# Mutating a minibinder against a YigZ family protein

The starting design is a 75-residue minibinder that lays its second helix across the target, a YigZ family protein from Gammaproteobacteria. All structures and outcomes here are computed predictions, and none comes from an experiment.

Target sequence: MFLEPVDTVCEEIEIKKSKFISWAKKVLSRQDAMDFVLELRAQYPDARHVCWGYLIGDPNNSTNSGCNDDGEPSGTAGKPILSQINYSNIGNVVVVTVRYFGGIRLGAGGLVRAYRESAQKALQALKTEEYTPLIDVTLLCSFNEENHLRRLVESLSGQITDAQYKTEVALTVKLPEKSKIKLTQSLAGFSVEVIFKDRTTS

Starting binder: MSLKEELKLYKANKKIAKEALKIVEKAIKEADKAKEKSDTKEIEMILYELYNSVLNLEVIISKNQVKIKEVEKAL

Computed backbone of the complex, before any changes:
């Protein structure tokens, strides 16, 4: 179980007159993260350092993560940012920290400290929810039952992704795995066939 | 290893890492004082290493806490 973002946030800190502006956003791929980095470079064209870390999937079992120092000394920016993502137990996230030099050098230790604090502030402000695995469900029902089932699926935070109409209605649904039992209980006593499919992850 | 044995292990790991973090934080305070008196390249490297230890210990604490919650849920 891990958390994932539901919003985008921006937080700012100042250390020795240097300004650190950290953005945190939900991303579902490395490309999504890089697109956001490019967007922020355009938003902050005079910043010399746009550093970042990202992590896709479960922070406790992900091989899809990375970070970048963008001209800061090696290991002083990207690593602290990615470390804070891991610490927060948040996945499917990018954190980008834009730095404006304030005239006072921080040193290698000071930079690690500053990037950690800036990323931490953004991650603490970020609204998150538990990652909810989705399952695929097929509901086979009569035409008379369709509207009831659509309302039921919606009430369980599910989504109808397809509907086929022949001698009966076949609704294809993406449903939170945690709602599986409640769906089955709500359909007790109805002539509805429920077919569950497991999701394969690799 | 049983779930109860795993829980005991993860709690012990978290405790040791938290104790280590307190020691590192004290060392950072000492290094900060030394830097105020003389800002040398050597003290910057000491602070760099100490803060990298903070980063690593924080992640260890967080990952063991996640495992604790998972095992408690299964019990």
């Amino acid at each position: 179980m891990f958390l994932e973002p539901v919003d985008t946030v921006c937080e700012e800190i100042e250390i020795k007159k240097s300004k650190f502006i950290s953005w945190a956003k939900k991303v579902l791929s490395r490309q999504d993260a890089m697109d956001f980095v490019l967007e922020l470079r355009a938003q902050y064209p005079d910043a010399r350092h746009v550093c970042w870390g990202y992590l896709i999937g479960d922070p406790n079992n992900s091989t899809n993560s990375g970070c970048n120092d963008d001209g800061e000394p090696s290991g002083t920016a990207g690593k602290p940012i990615l470390s804070q993502i891991n610490y927060s137990n948040i996945g499917n996230v990018v954190v980008v920290t834009v730095r404006y030099f304030g005239g006072i050098r921080l040193g290698a230790g000071g930079l690690v400290r500053a990037y950690r604090e800036s990323a931490q502030k953004a991650l603490q402000a970020l609204k998150t929810e538990e990652y909810t695995p989705l399952i695929d469900v097929t509901l086979l029902c009569s035409f008379n039952e369709e509207n009831h089932l659509r309302r039921l699926v919606e009430s369980l935070s599910g989504q109808i992704t397809d509907a086929q109409y022949k001698t009966e209605v076949a609704l294809t649904v993406k449903l939170p795995e945690k709602s599986k039992i409640k769906l089955t209980q709500s359909l007790a006593g109805f002539s509805v066939e429920v077919i569950f499919k497991d999701r394969t992850t690799s | 290893m049983s779930l109860k044995e795993e829980l005991k292990l993860y709690k012990a790991n978290k405790k040791i890492a938290k104790e280590a973090l307190k020691i590192v934080e004290k060392a950072i305070k000492e290094a900060d004082k030394a830097k105020e008196k003389s800002d040398t390249k050597e003290i910057e490297m000491i602070l760099y290493e100490l803060y990298n230890s903070v980063l690593n210990l924080e992640v260890i604490i967080s990952k063991n806490q996640v495992k604790i919650k998972e095992v408690e849920k299964a019990l």

Along that helix, the binder's Y48, Y51 and L55 gather around the target's V112, while E58 and S62 meet the target's Y87. From the first helix, D32 forms a salt bridge with the target's R113.

Each trial mutates the current lead, initially this design, and is compared with it. Mutated residues belong to the binder, on its second helix unless noted, and the partners they touch belong to the target.

## Trial 1: L47→A + Y48→R

L47 grazes the target's G109 and R113, and Y48 packs against T76, A108 and V112. What follows from shortening one and charging the other?

Prediction: The modelled interface deteriorates sharply, with no reliable placement of the binder. Arginine may suit this largely nonpolar patch poorly, though L47→A could also contribute.

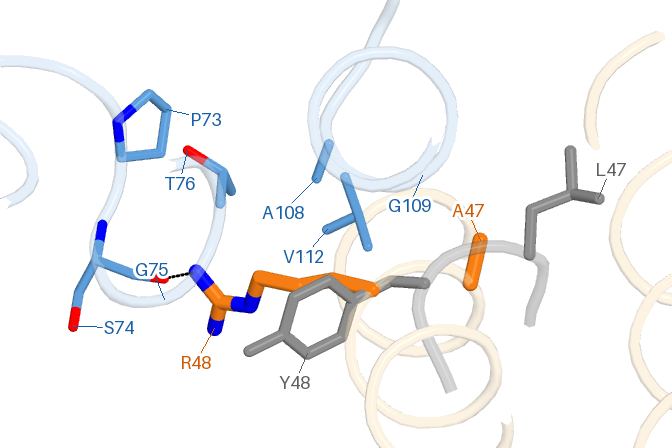
Y48→R and L47→A near the target's T76, A108 and V112, with old side chains gray, new ones orange and target residues blue. These views use one predicted model apiece and draw its polar contacts as dashes; the text goes by what most predictions agree on, which may be fewer bonds.

## Trial 2: L47→Q + L55→Q + E58→I + E70→A

L55 nestles among the target's P80, S83, V112 and R116. E58 hydrogen-bonds to Q84, leans on Y87 and pairs with R116. L47 is marginal, and E70 has no lasting partner. How do these replacements fare?

Prediction: The variant ranks far worse and finds no convincing pose. Making L55 polar while removing E58's charge plausibly weakens two anchors.

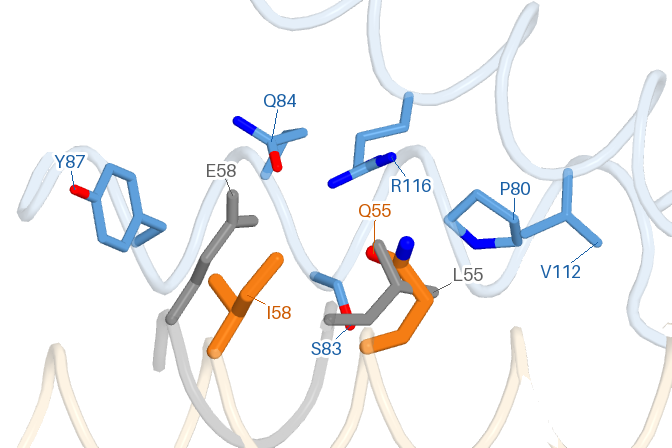
L55→Q and E58→I beside the target's P80, S83, Y87 and R116.

## Trial 3: E44→Q + L47→A + E58→Q + E70→R

E44 rests on the target's G107, and E58 pairs with R116, while L47 and E70 touch little or nothing. What if three acids go and the leucine shrinks?

Prediction: A far worse ranking results, and the docking is uncertain. Glutamine cannot form E58's salt bridge, one possible cause among several.

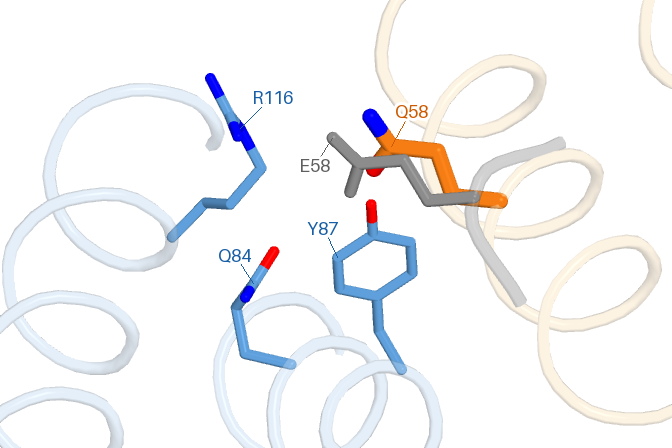
E58→Q with the target's Q84, Y87 and R116.

## Trial 4: Y48→F + N56→L + E58→F + K63→L

Y48 and E58 hold their starting contacts, N56 brushes the target's K79, and K63 skirts P59, N60 and N86. Does a greasier helix help?

Prediction: It ranks much worse, without a dependable pose. Nonpolar side chains at 56, 58 and 63 may be mismatched with their largely polar neighbours.

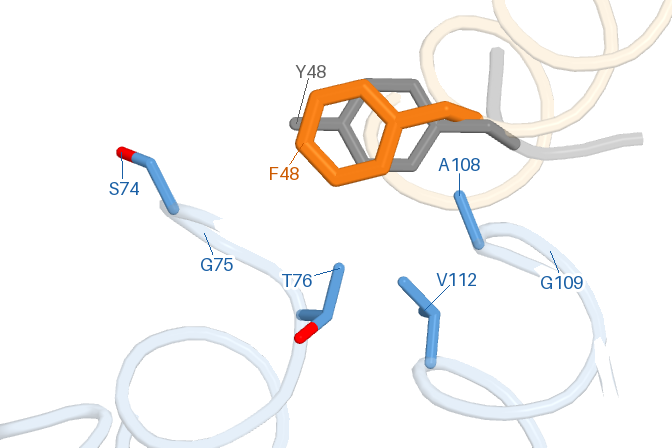
Y48→F by the target's T76, A108 and V112.

## Trial 5: I28→A + L47→P

I28, on the first helix, and L47 both lightly touch the target's R113, and L47 also skims G109. Do such faint contacts matter?

Prediction: The modelled interface deteriorates greatly. A28 loses touch and P47 only grazes G109. New salt bridges reach the target's K16 and R116, but the binder's E44 and V59 lose their packing. Proline probably distorts the helix.

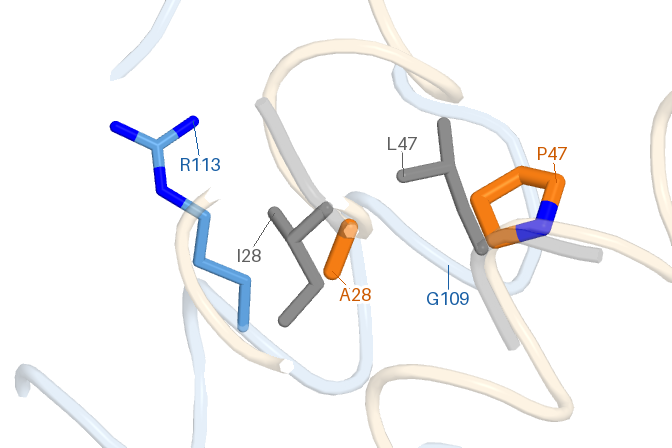
L47→P and I28→A near the target's G109 and R113.

## Trial 6: V59→F + S62→M + K63→R + V66→Q

V59 lies against the target's S83 and N86, and S62 hydrogen-bonds to Y87's backbone. K63 and V66 just reach N60. Is there room for larger side chains?

Prediction: This combination ranks far worse, and no trustworthy complex emerges. Crowding and the loss of serine's hydroxyl are possible reasons.

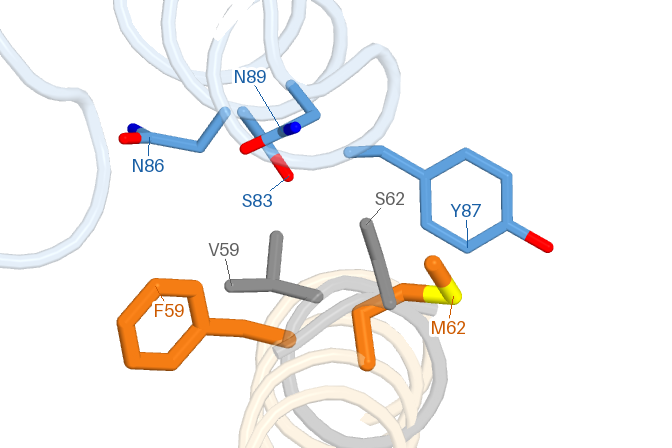
V59→F and S62→M alongside the target's S83, N86 and Y87.

## Trial 7: D32→E + Y48→F + L55→F + E58→D

D32, on the first helix, and E58 pair with the target's R113 and R116 respectively, while Y48 and L55 flank V112. What happens when each keeps its chemical class?

Prediction: The ranking is far worse, with the binder's position unresolved. Shape may be responsible, since phenylalanine is bulkier than L55 and aspartate shorter than E58.

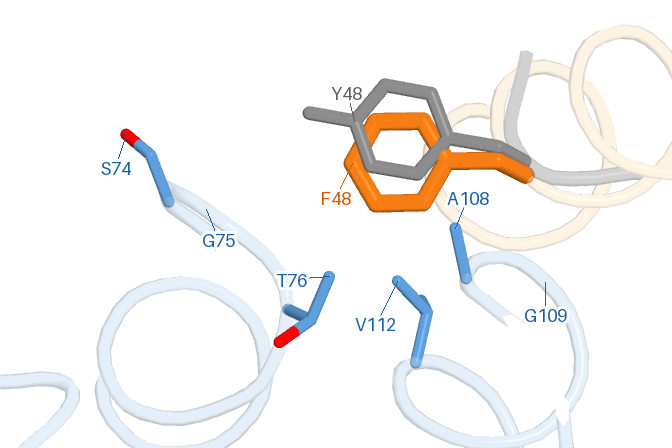
Y48→F near the target's T76, A108 and V112, with the variant laid onto the earlier design's pose.

## Trial 8: E44→S + K63→L

E44 meets the target's G107, and K63 lies at the edge of P59, N60 and N86. Can these outlying positions give up their charges?

Prediction: The pair ranks much worse and yields no credible pose. The modest original contacts do not explain so large a drop.

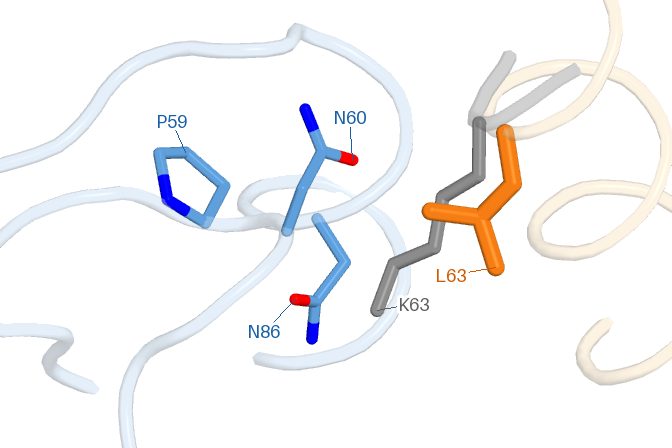
K63→L near the target's P59, N60 and N86.

## Trial 9: K35→Y + K63→L

K35, on the first helix, hydrogen-bonds to the backbone of the target's L106 but sits near the like-charged K16. K63 remains peripheral. What does replacing both lysines do?

Prediction: The modelled interface deteriorates markedly. Both new residues make only glancing contacts. The binder's E44 gains a salt bridge to the target's R105, but S62 loses its bond to Y87. Lost hydrogen bonds may outweigh any relief from repulsion.

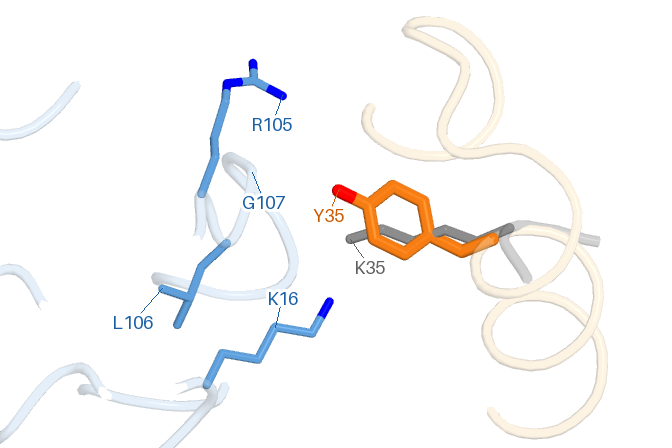
K35→Y among the target's K16, R105, L106 and G107.

## Trial 10: E44→D + Y48→F

E44 sits on the target's G107, and Y48 covers T76, A108 and V112. What comes of trimming a methylene and a hydroxyl?

Prediction: The modelled interface improves, and this becomes the current lead. F48 keeps the same partners, while D44 adds hydrogen bonds to the backbone of A108 and G109. The shorter acid probably caps the start of that target helix, where backbone NH groups are free.

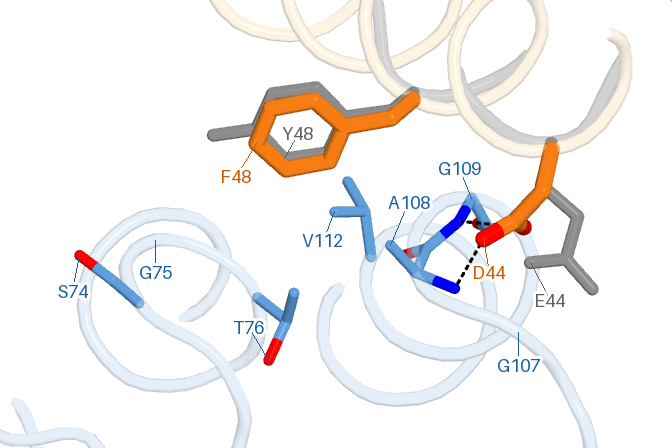
E44→D and Y48→F by the target's T76, G107, A108 and G109.

## Trial 11: F48→L + K63→A

F48 spans the target's T76, A108 and V112. In the current lead, K63 hydrogen-bonds to N60 and the backbone of P59. Will smaller side chains serve?

Prediction: They rank far worse. L48 packs only against A108, A63 loses both hydrogen bonds, and the binder's N52 releases the target's K79. Both shortened side chains seem to lack the reach.

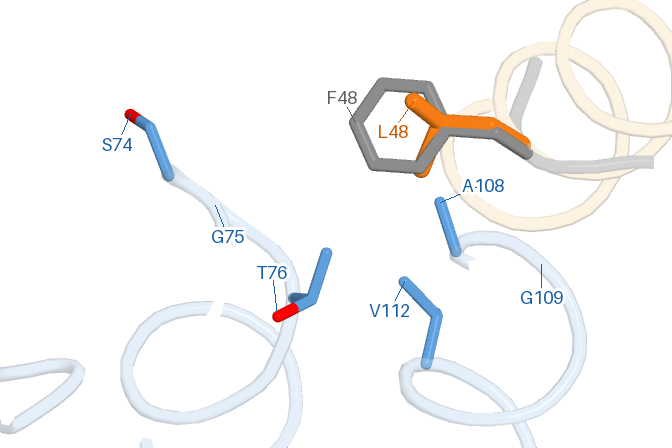
F48→L facing the target's T76, A108 and V112.

## Trial 12: N56→V + E58→A

N56 just reaches the target's K79, whereas E58 engages Q84, Y87 and R116. How does the design respond to two small nonpolar residues?

Prediction: It ranks worse. V56 has no lasting partner, A58 keeps only Y87, and the binder's N52 loses K79. The missing polar bonds are the likely cost.

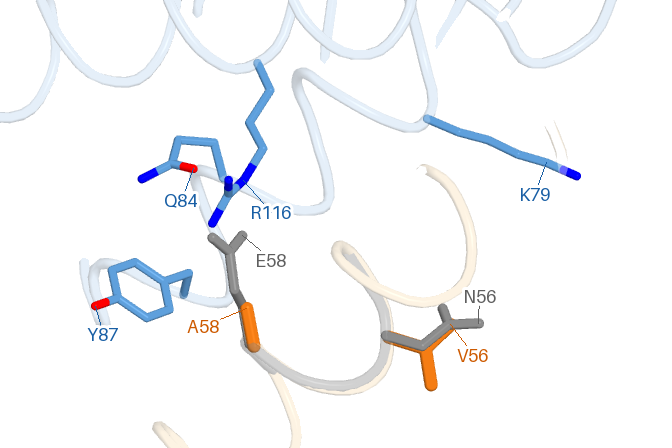
E58→A and N56→V with the target's K79, Q84, Y87 and R116.

## Trial 13: F48→L + V54→T

F48 covers the target's T76, A108 and V112, and V54 brushes R116. What do leucine and threonine make of these sites?

Prediction: The modelled interface deteriorates severely. L48 merely skims its patch, T54 loses contact, and the binder's K35 no longer bonds to the target's L106. Both F48→L variants pack less here, suggesting that a ring matters.

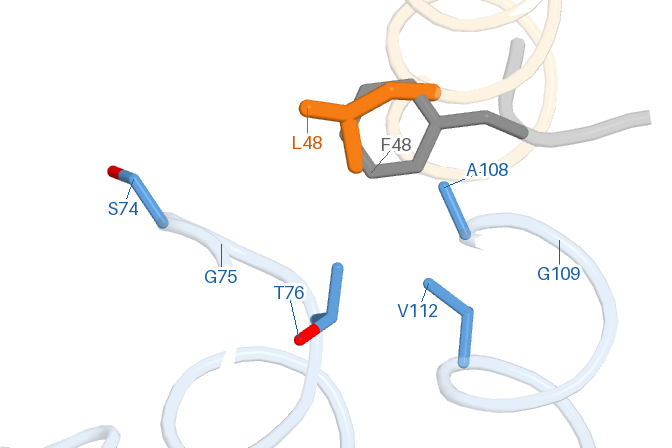
F48→L near the target's S74, G75, T76 and V112.

## Trial 14: F48→Y + Y51→E

F48 occupies its usual patch, while Y51 lies against the target's V112 and R113 and hydrogen-bonds to the latter. What if tyrosine returns to 48 and an acid takes 51?

Prediction: The variant ranks better and becomes the current lead. Y48 keeps the ring's contacts. E51 packs against G109, V112 and R113 and forms a salt bridge with R113, a plausible source of the gain.

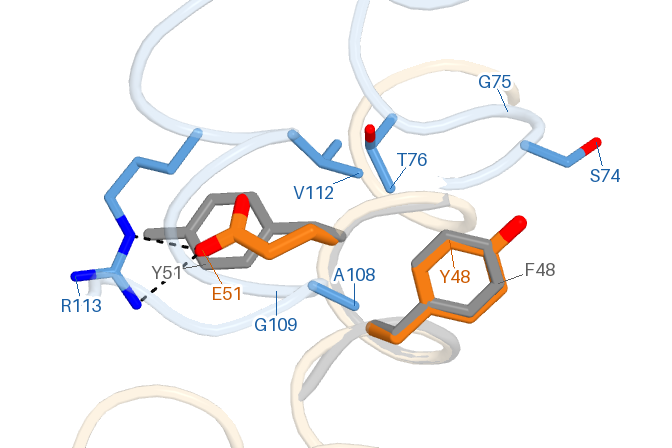
F48→Y and Y51→E around the target's A108, V112 and R113.

## Trial 15: N52→E + V59→K

N52 hydrogen-bonds to the target's K79, and V59 packs against S83 and N86. How do two new charges fare?

Prediction: The design ranks worse. E52 forms a salt bridge with K79, but K59 finds no stable partner, and the binder's Y48 loses the target's T76. The new ion pair apparently cannot offset the lost packing.

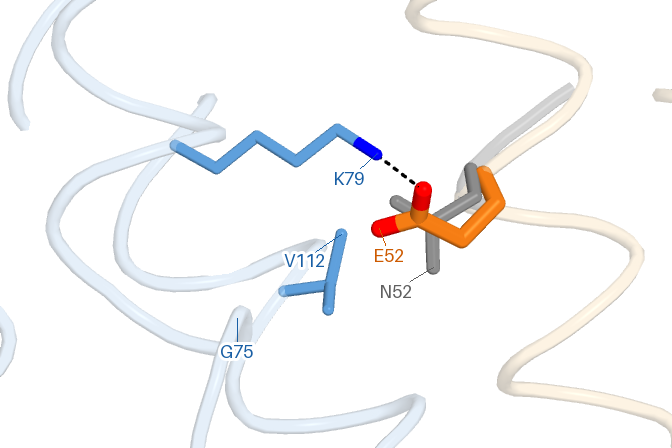
N52→E near the target's G75, K79 and V112.

## Trial 16: A20→S + S38→G + Y48→F + E51→W

A20, on the first helix, and S38, in a loop, have no steady target partners. Y48 covers its patch, and E51 pairs with the target's R113. What happens when that acid becomes a large ring alongside the other changes?

Prediction: The modelled interface improves, giving a new current lead. S20 and G38 stay out of contact, and F48 keeps its partners. W51 spreads over G109, V112, R113 and R116, although the binder's E51 and D32 salt bridges to R113 are gone. Broad packing against the arginines may compensate, but no mutation is tested alone.

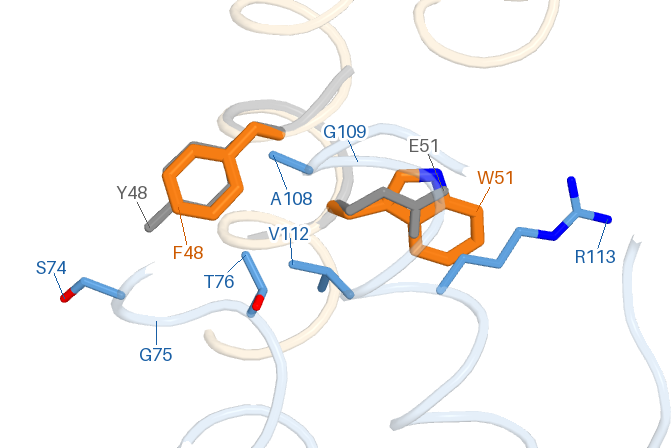
Y48→F and E51→W against the target's T76, G109, V112 and R113.

## The final design

The design from trial 16 is the best overall, ranking far better than the start with a confidently predicted interface. It carries A20→S + S38→G + E44→D + Y48→F + Y51→W.

Final binder: MSLKEELKLYKANKKIAKESLKIVEKAIKEADKAKEKGDTKEIDMILFELWNSVLNLEVIISKNQVKIKEVEKAL

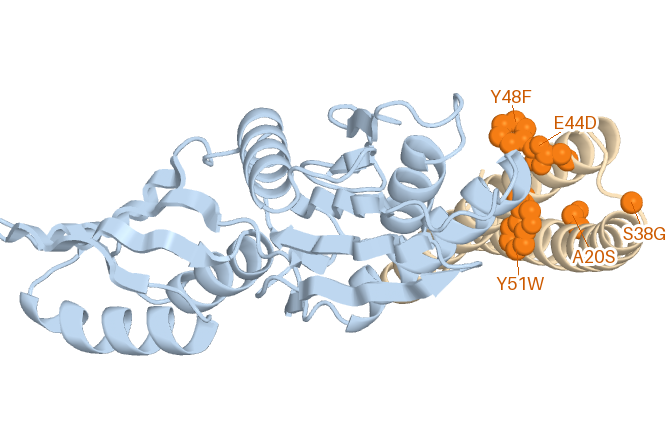
The final complex, with the target pale blue, the binder pale orange and side chains that differ from the start as orange spheres.

## What this target wants

The predictions favor a helix with an aromatic ring at binder position 48, either phenylalanine or tyrosine, over the target's T76, A108 and V112. They favor aspartate at 44, bonding to the backbone of the target's A108 and G109. At 51, beside the target's R113, both glutamate and tryptophan feature in improved designs, with tryptophan in the best.

Further along, the favored binder keeps L55 for central packing, N52 for the target's K79, and E58 for its Q84 and R116. Compact V59 and S62 fit against the target's S83, N86 and Y87, while K35 and K63 supply backbone hydrogen bonds at the edges.

The predictions discourage leucine or arginine at 48, proline within the contact helix, and replacing L47, L55, E58, V59 or K63. Every trial changes several residues, so these warnings apply most firmly to the combinations tried.